# Editing a nanobody against phosphoribosyl-ATP pyrophosphatase

The target is phosphoribosyl-ATP pyrophosphatase from Halobacterium salinarum.

Target sequence: MSDPLRELFDVIEDRKETMPENSYTASLLADDEKGENAALEKVGEEATEFLLAAKDGDTDELAHEGADVVYHMLVVLAQQDMDVEALLAELDDRR

Starting nanobody, numbered sequentially along the chain: QVQLVESGGGLVQPGGSLRLSCAASGFTLRRYFMTWVRQAPGKGPEWIATIFDNGHTAYDDSTKGRFTISRDNAKNTLYLQMTSLKPEDTALYYCAKTSHYNFFTDPVEADYRGPGTQVTVSS

Predicted complex (target, then binder):
Amino acid sequence: MSDPLRELFDVIEDRKETMPENSYTASLLADDEKGENAALEKVGEEATEFLLAAKDGDTDELAHEGADVVYHMLVVLAQQDMDVEALLAELDDRR
Amino acid sequence: QVQLVESGGGLVQPGGSLRLSCAASGFTLRRYFMTWVRQAPGKGPEWIATIFDNGHTAYDDSTKGRFTISRDNAKNTLYLQMTSLKPEDTALYYCAKTSHYNFFTDPVEADYRGPGTQVTVSS
Repeated sequence: MSDPLRELFDVIEDRKETMPENSYTASLLADDEKGENAALEKVGEEATEFLLAAKDGDTDELAHEGADVVYHMLVVLAQQDMDVEALLAELDDRR
Repeated sequence: QVQLVESGGGLVQPGGSLRLSCAASGFTLRRYFMTWVRQAPGKGPEWIATIFDNGHTAYDDSTKGRFTISRDNAKNTLYLQMTSLKPEDTALYYCAKTSHYNFFTDPVEADYRGPGTQVTVSS
């Protein structure tokens, strides 16, 4: 069974290091106009779309927007030079 | 239904300019990655430019500096401004939409494309 959360974070870290052309993750990290705010704004935007999908009862869209929120949150963690393990440890601490 | 309709192609002399349009309906263009692709007779499709949902743009090296991708969110329309056109730019140009973002490999595939508009650069 794969661990998509940790695997996704590893991909984000790779994009942060390699900054490949035509990469969405790289475009968030190198946004000239918004700087650090690019990923922060996306978290808010996707969270809003998640709420709208829930209100509409659209479960496929809800899963899609939920994944988008999680992904952008991981980009923010990477921008802060944090490890996804810090987030997971926080959840474990609340058991 | 999702629909993309390109326009603005035609016959132009070398060195000339054209502005292609891609009118989108059935979805909000701003929420998706949008791409221009061209295909010359006997060749495979060639990526030209992408505008991400955040507005950031990326270009193929061969057209960088001559072509500009943009959008008008109020009109739900994608544009390709082409300048300094060369005979090798002759191709069918079409726009494409991506609805599924693959966070692991980055999106390079489109799930819907328009029929295209022909651009012919000839003296």

Nothing here is measured; every structure and outcome is a prediction.

## Trial 1: Position 103

The edit is F to Y at position 103 in CDR3, where F103 lies against target L8, A67, D68 and Y71. Computed against the starting design, it is slightly positive for binding, and this variant becomes the template.

Y103 keeps target Y71, trades L8 and A67 for Y24, and hydrogen-bonds to D68. The hydroxyl probably gives that carboxylate a better neighbor than a bare ring does.

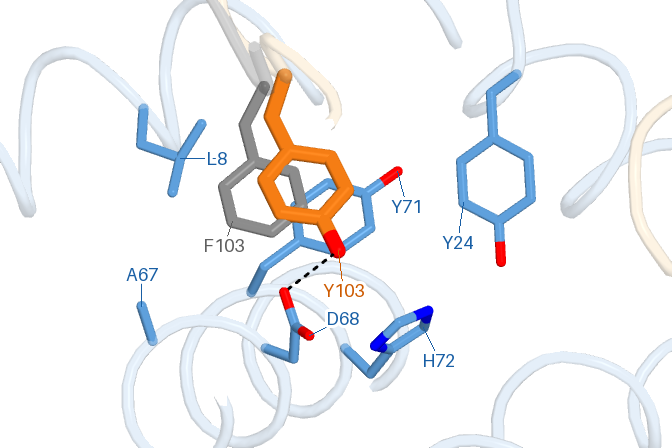
F to Y at position 103, with the old side chain gray, the new one orange, and target residues including Y24, D68 and Y71 blue. Here and below, any dashes link polar atoms that lie close in one sampled model; only those that persist from model to model count as bonds in the text.

## Trial 2: Position 52

In CDR2, F52 rests on target S23, Y24 and S27. F to Y at position 52: a slightly worse binder in the prediction, so the template stands.

The pose shifts, and Y52 retains only target Y24. Binder R30 gains a salt bridge to target E49, but binder D53 loses its bridge to target K42. Fitting the hydroxyl seems to disturb CDR2 in this template.

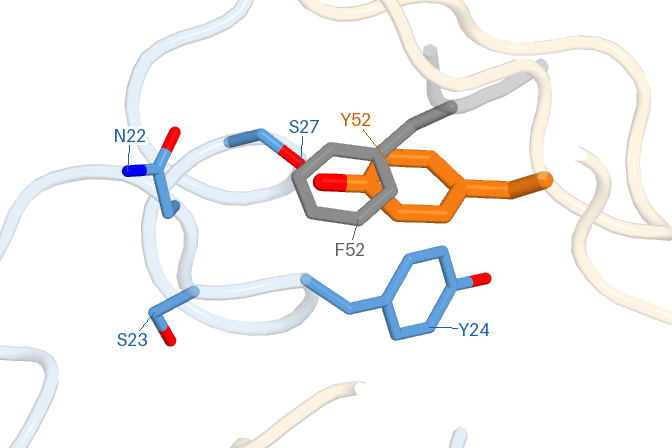
F to Y at position 52, beside target S23, Y24 and S27.

## Trial 3: Positions 54 and 100

The edits are N to T at position 54 in CDR2 and H to S at position 100 in CDR3. Binder N54 hydrogen-bonds to target S27, while binder H100 touches and hydrogen-bonds to target H64. Owing to the pair, the modelled complex strengthens, and both edits enter the template.

T54 sits against target A38, and S100 has no stable partner. Threonine's methyl group may suit the small nonpolar alanine, though this trial alone cannot divide the credit.

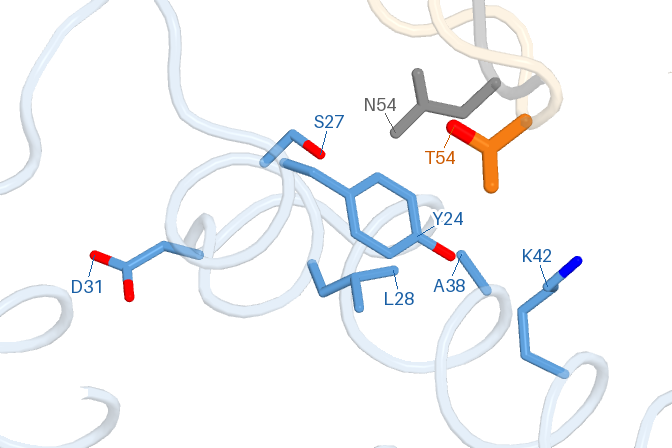
N to T at position 54, near target S27, A38 and K42.

## Trial 4: Position 101

The edit is Y to S at position 101 in CDR3, where Y101 leans on target Y24 and hydrogen-bonds to its backbone. Computed against the template, it is probably negative for binding and is dropped.

S101 only grazes target H64. Serine is likely too short to replace either the ring or its distant hydroxyl.

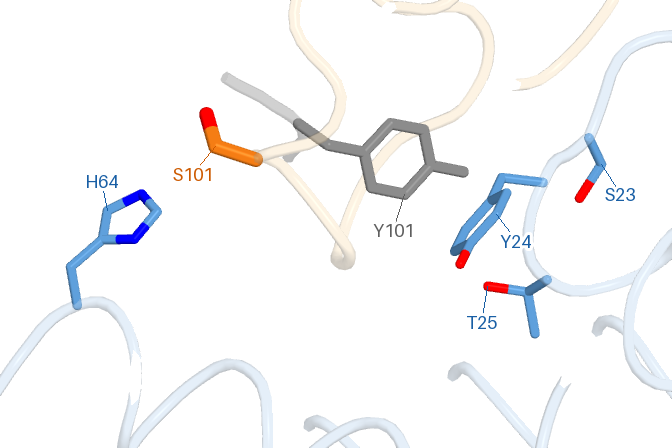
Y to S at position 101, with target Y24 and H64.

## Trial 5: Position 106

In CDR3, D106 forms a salt bridge with target R15 and hydrogen-bonds to target S23 and the Y24 backbone. D to E at position 106: essentially no change in predicted binding, so D106 stays.

E106 keeps these bonds and adds hydrogen bonds to target T25, while binder Y101 and Y103 each lose a contact with target Y24. Preserving the charge appears to matter more than the exact length.

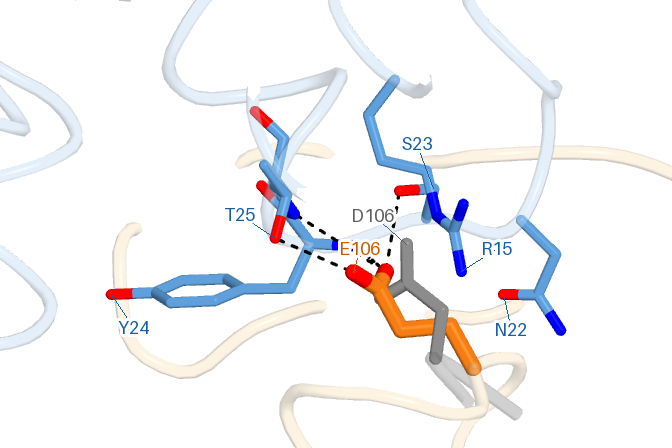
D to E at position 106, among target R15, S23, Y24 and T25.

## Trial 6: Position 59

In CDR2, Y59 hydrogen-bonds through its backbone to target E21. Owing to Y to R at position 59, the predicted complex weakens, and the edit is set aside.

Despite their opposite charges, R59 hardly reaches target E21. Binder A58 loses its contact with that glutamate, and binder K64 its salt bridge. The arginine apparently unsettles an existing arrangement without replacing it.

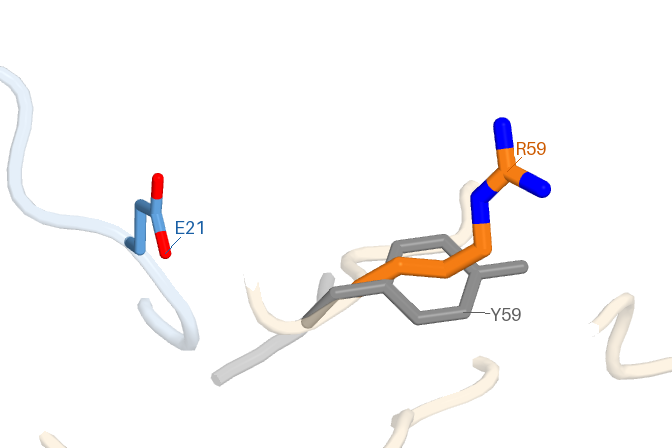
Y to R at position 59, next to target E21.

## Trial 7: Position 56

The edit is H to Q at position 56 in CDR2, where H56 contacts target S27 and K34. Against the template, the computed result is flat for binding, and the edit is not kept.

Q56 stays on target S27 and hydrogen-bonds to its backbone, but leaves K34. Contacts around target E21 also rearrange. The new bond may simply offset the lost packing.

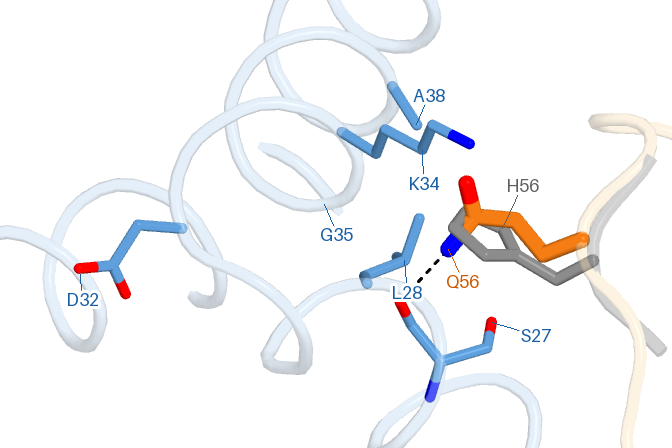
H to Q at position 56, with target S27, L28 and K34.

## Trial 8: Position 33

In CDR1, F33 presses against target Y24. F to Y at position 33: a worse binder by prediction, so F33 remains.

Y33 merely brushes target Y24. Binder F52 also leaves target S27, and the salt bridge from binder D53 to target K42 breaks. There may be too little room for the hydroxyl without moving the neighboring loop.

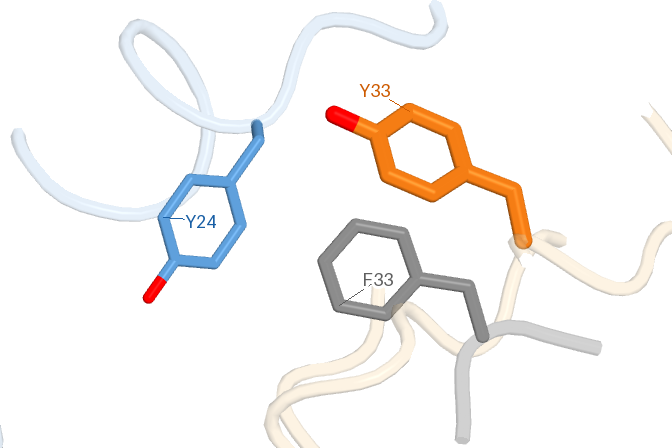
F to Y at position 33, beside target Y24.

## Trial 9: Position 54

Binder T54 touches target A38, and T to N at position 54 restores the starting residue. Owing to this edit, the modelled complex weakens greatly, and the template keeps T54.

No reliable pose emerges, so there are no new contacts to read. The reversal does isolate threonine as important when binder S100 is present, perhaps through its compact, partly nonpolar branch. It does not show whether S100 itself helps.

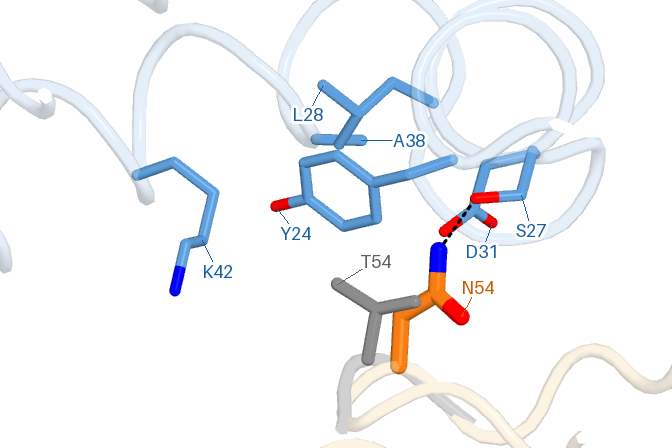
T to N at position 54, near target S27, A38 and K42.

## Trial 10: Position 56

The edit is H to L at position 56, where binder H56 meets target S27 and K34. Computed against the template, it is positive for binding and is carried forward.

L56 holds both contacts and adds target L28 and A38. Leucine probably fits a nonpolar patch formed by these residues and the hydrocarbon stem of K34. Glutamine produces the same changes elsewhere without a gain, which points to local packing as the cause.

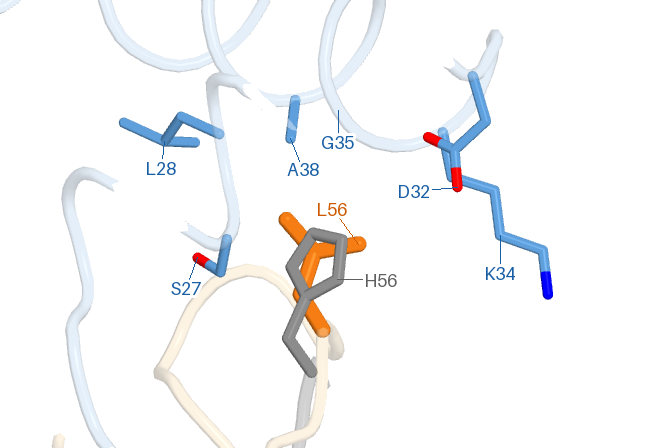
H to L at position 56, among target S27, L28, K34 and A38.

## Trial 11: Positions 52 and 103

Binder F52 lies on target S23, Y24 and S27, while binder Y103 contacts target Y24 and Y71 and hydrogen-bonds to D68. F to L at position 52 with Y to L at position 103: a far worse binder in the prediction, and neither edit is kept.

The nanobody cannot be placed with confidence. Leucine may lack the broad ring surface needed at one or both sites, but the effects cannot be separated.

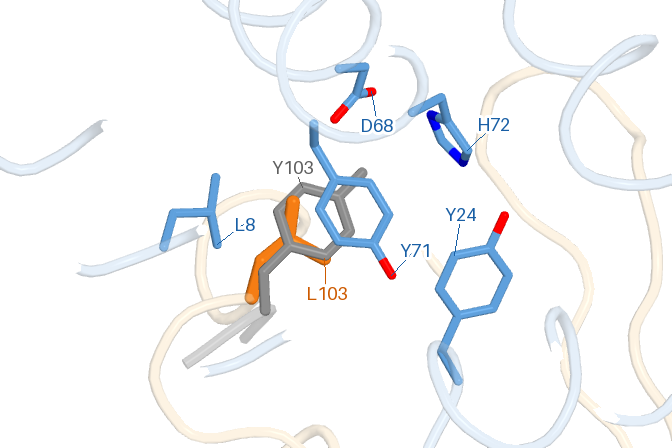
Y to L at position 103, with target Y24, D68 and Y71.

## Trial 12: Position 52

F to Y at position 52 returns, now alongside binder T54, L56 and S100. F52 still contacts target S23, Y24 and S27. With this edit, the predicted complex holds about as before, and the template is unchanged.

Y52 rests on target Y24 and S27 and hydrogen-bonds to the S23 and Y24 backbone, while binder T50 loses its bond to target N22. Comparison with trial 2 suggests that tolerance for the hydroxyl depends on the surrounding sequence.

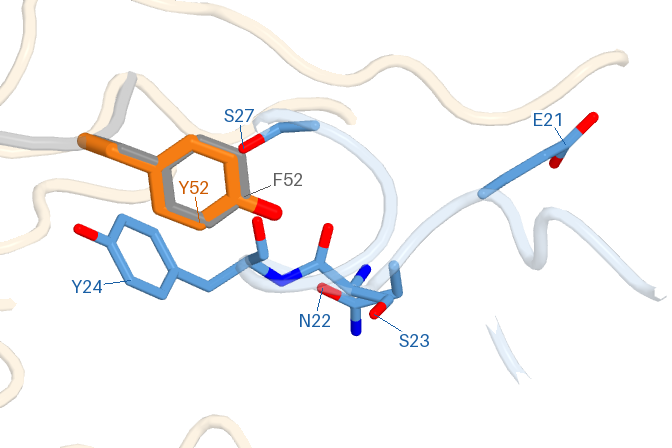
F to Y at position 52, beside target N22, S23, Y24 and S27.

## Trial 13: Position 57

The edit is T to L at position 57, a CDR2 site with no lasting target contact. Computed against the template, it is flat for binding and is left out.

L57 finds no partner either, although contacts shift around target E21 and N22. Added nonpolar surface presumably offers little where it does not meet the target.

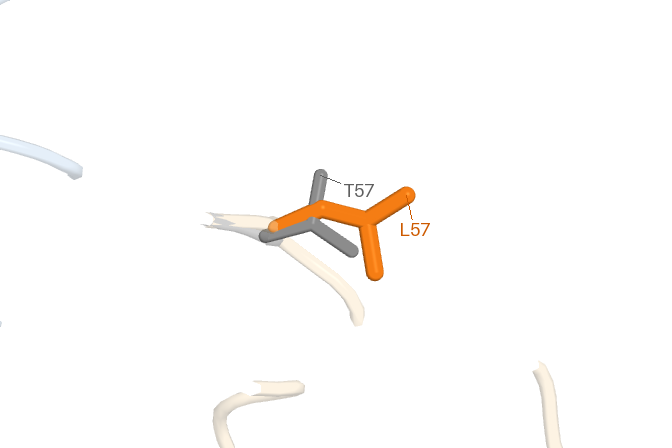
T to L at position 57, with no target residue close enough to draw.

## Trial 14: Position 33

Binder F33 sits against target Y24. F to W at position 33: a worse binder as modelled, so the template stands.

W33 still contacts target Y24, but binder Y101 no longer packs there. Binder L56 leaves target A38, and binder D106 loses its salt bridge to target R15. As with tyrosine, extra bulk seems to displace other contacts.

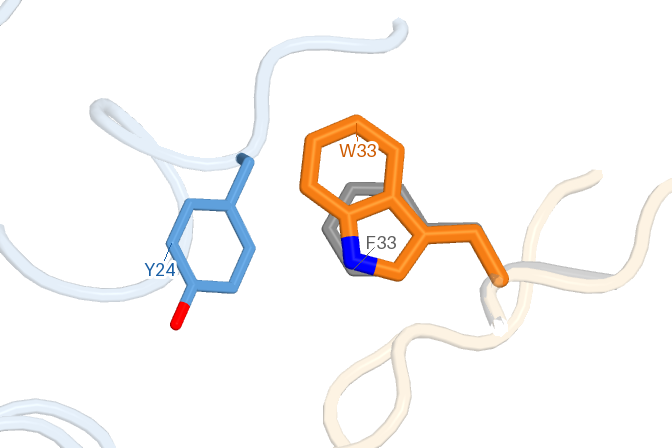
F to W at position 33, beside target Y24.

## Trial 15: Position 106

Binder D106 pairs with the charge of target R15 and hydrogen-bonds to target S23. Owing to D to Y at position 106, the predicted complex weakens sharply, and the edit is discarded.

Y106 instead lies against target N22, with a backbone hydrogen bond. Binder L56 also loses target L28, and binder Y101 its packing on target Y24. Since glutamate is tolerated, the lost charge is a likely cause, possibly compounded by the ring's size.

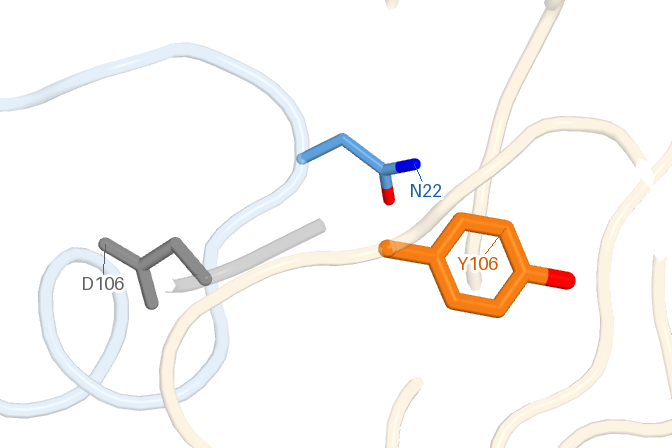
D to Y at position 106 near target N22, with the old binder laid onto the new pose.

## The final design

The best design is the template from trial 10: QVQLVESGGGLVQPGGSLRLSCAASGFTLRRYFMTWVRQAPGKGPEWIATIFDTGLTAYDDSTKGRFTISRDNAKNTLYLQMTSLKPEDTALYYCAKTSSYNYFTDPVEADYRGPGTQVTVSS

It carries N to T at position 54, H to L at position 56, H to S at position 100 and F to Y at position 103. Its predicted binding is far better than the start's, with moderate confidence in the interface.

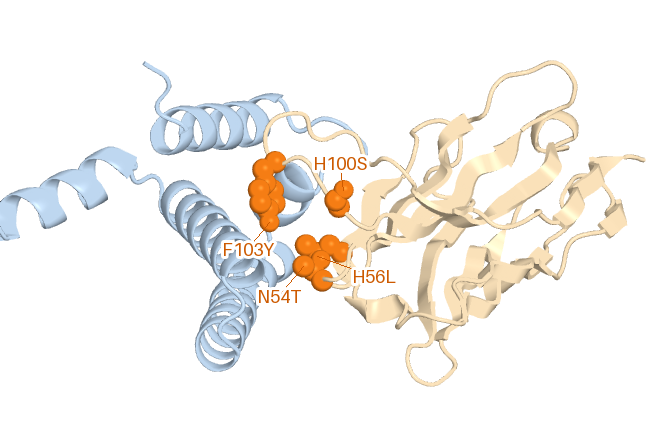
The whole final complex, with the target pale blue, the binder pale orange and side chains that differ from the start as orange spheres.

## What this target wants

The predictions favor aromatic binder residues around target Y24: F33, F52, probably Y101, and Y103, whose hydroxyl also reaches target D68. In CDR2 they favor threonine at 54 and leucine at 56, covering the patch around target L28 and A38, beside the salt bridge from binder D53 to target K42. At binder position 106 they favor an acid, D or E, facing target R15.

They disfavor larger rings at binder position 33, asparagine at 54 alongside S100, arginine at 59, tyrosine at 106, and leucines at 52 and 103 together. Extra hydrogen bonds from Y52, Q56 or E106 bring no predicted gain, so each new contact needs weighing against those it displaces.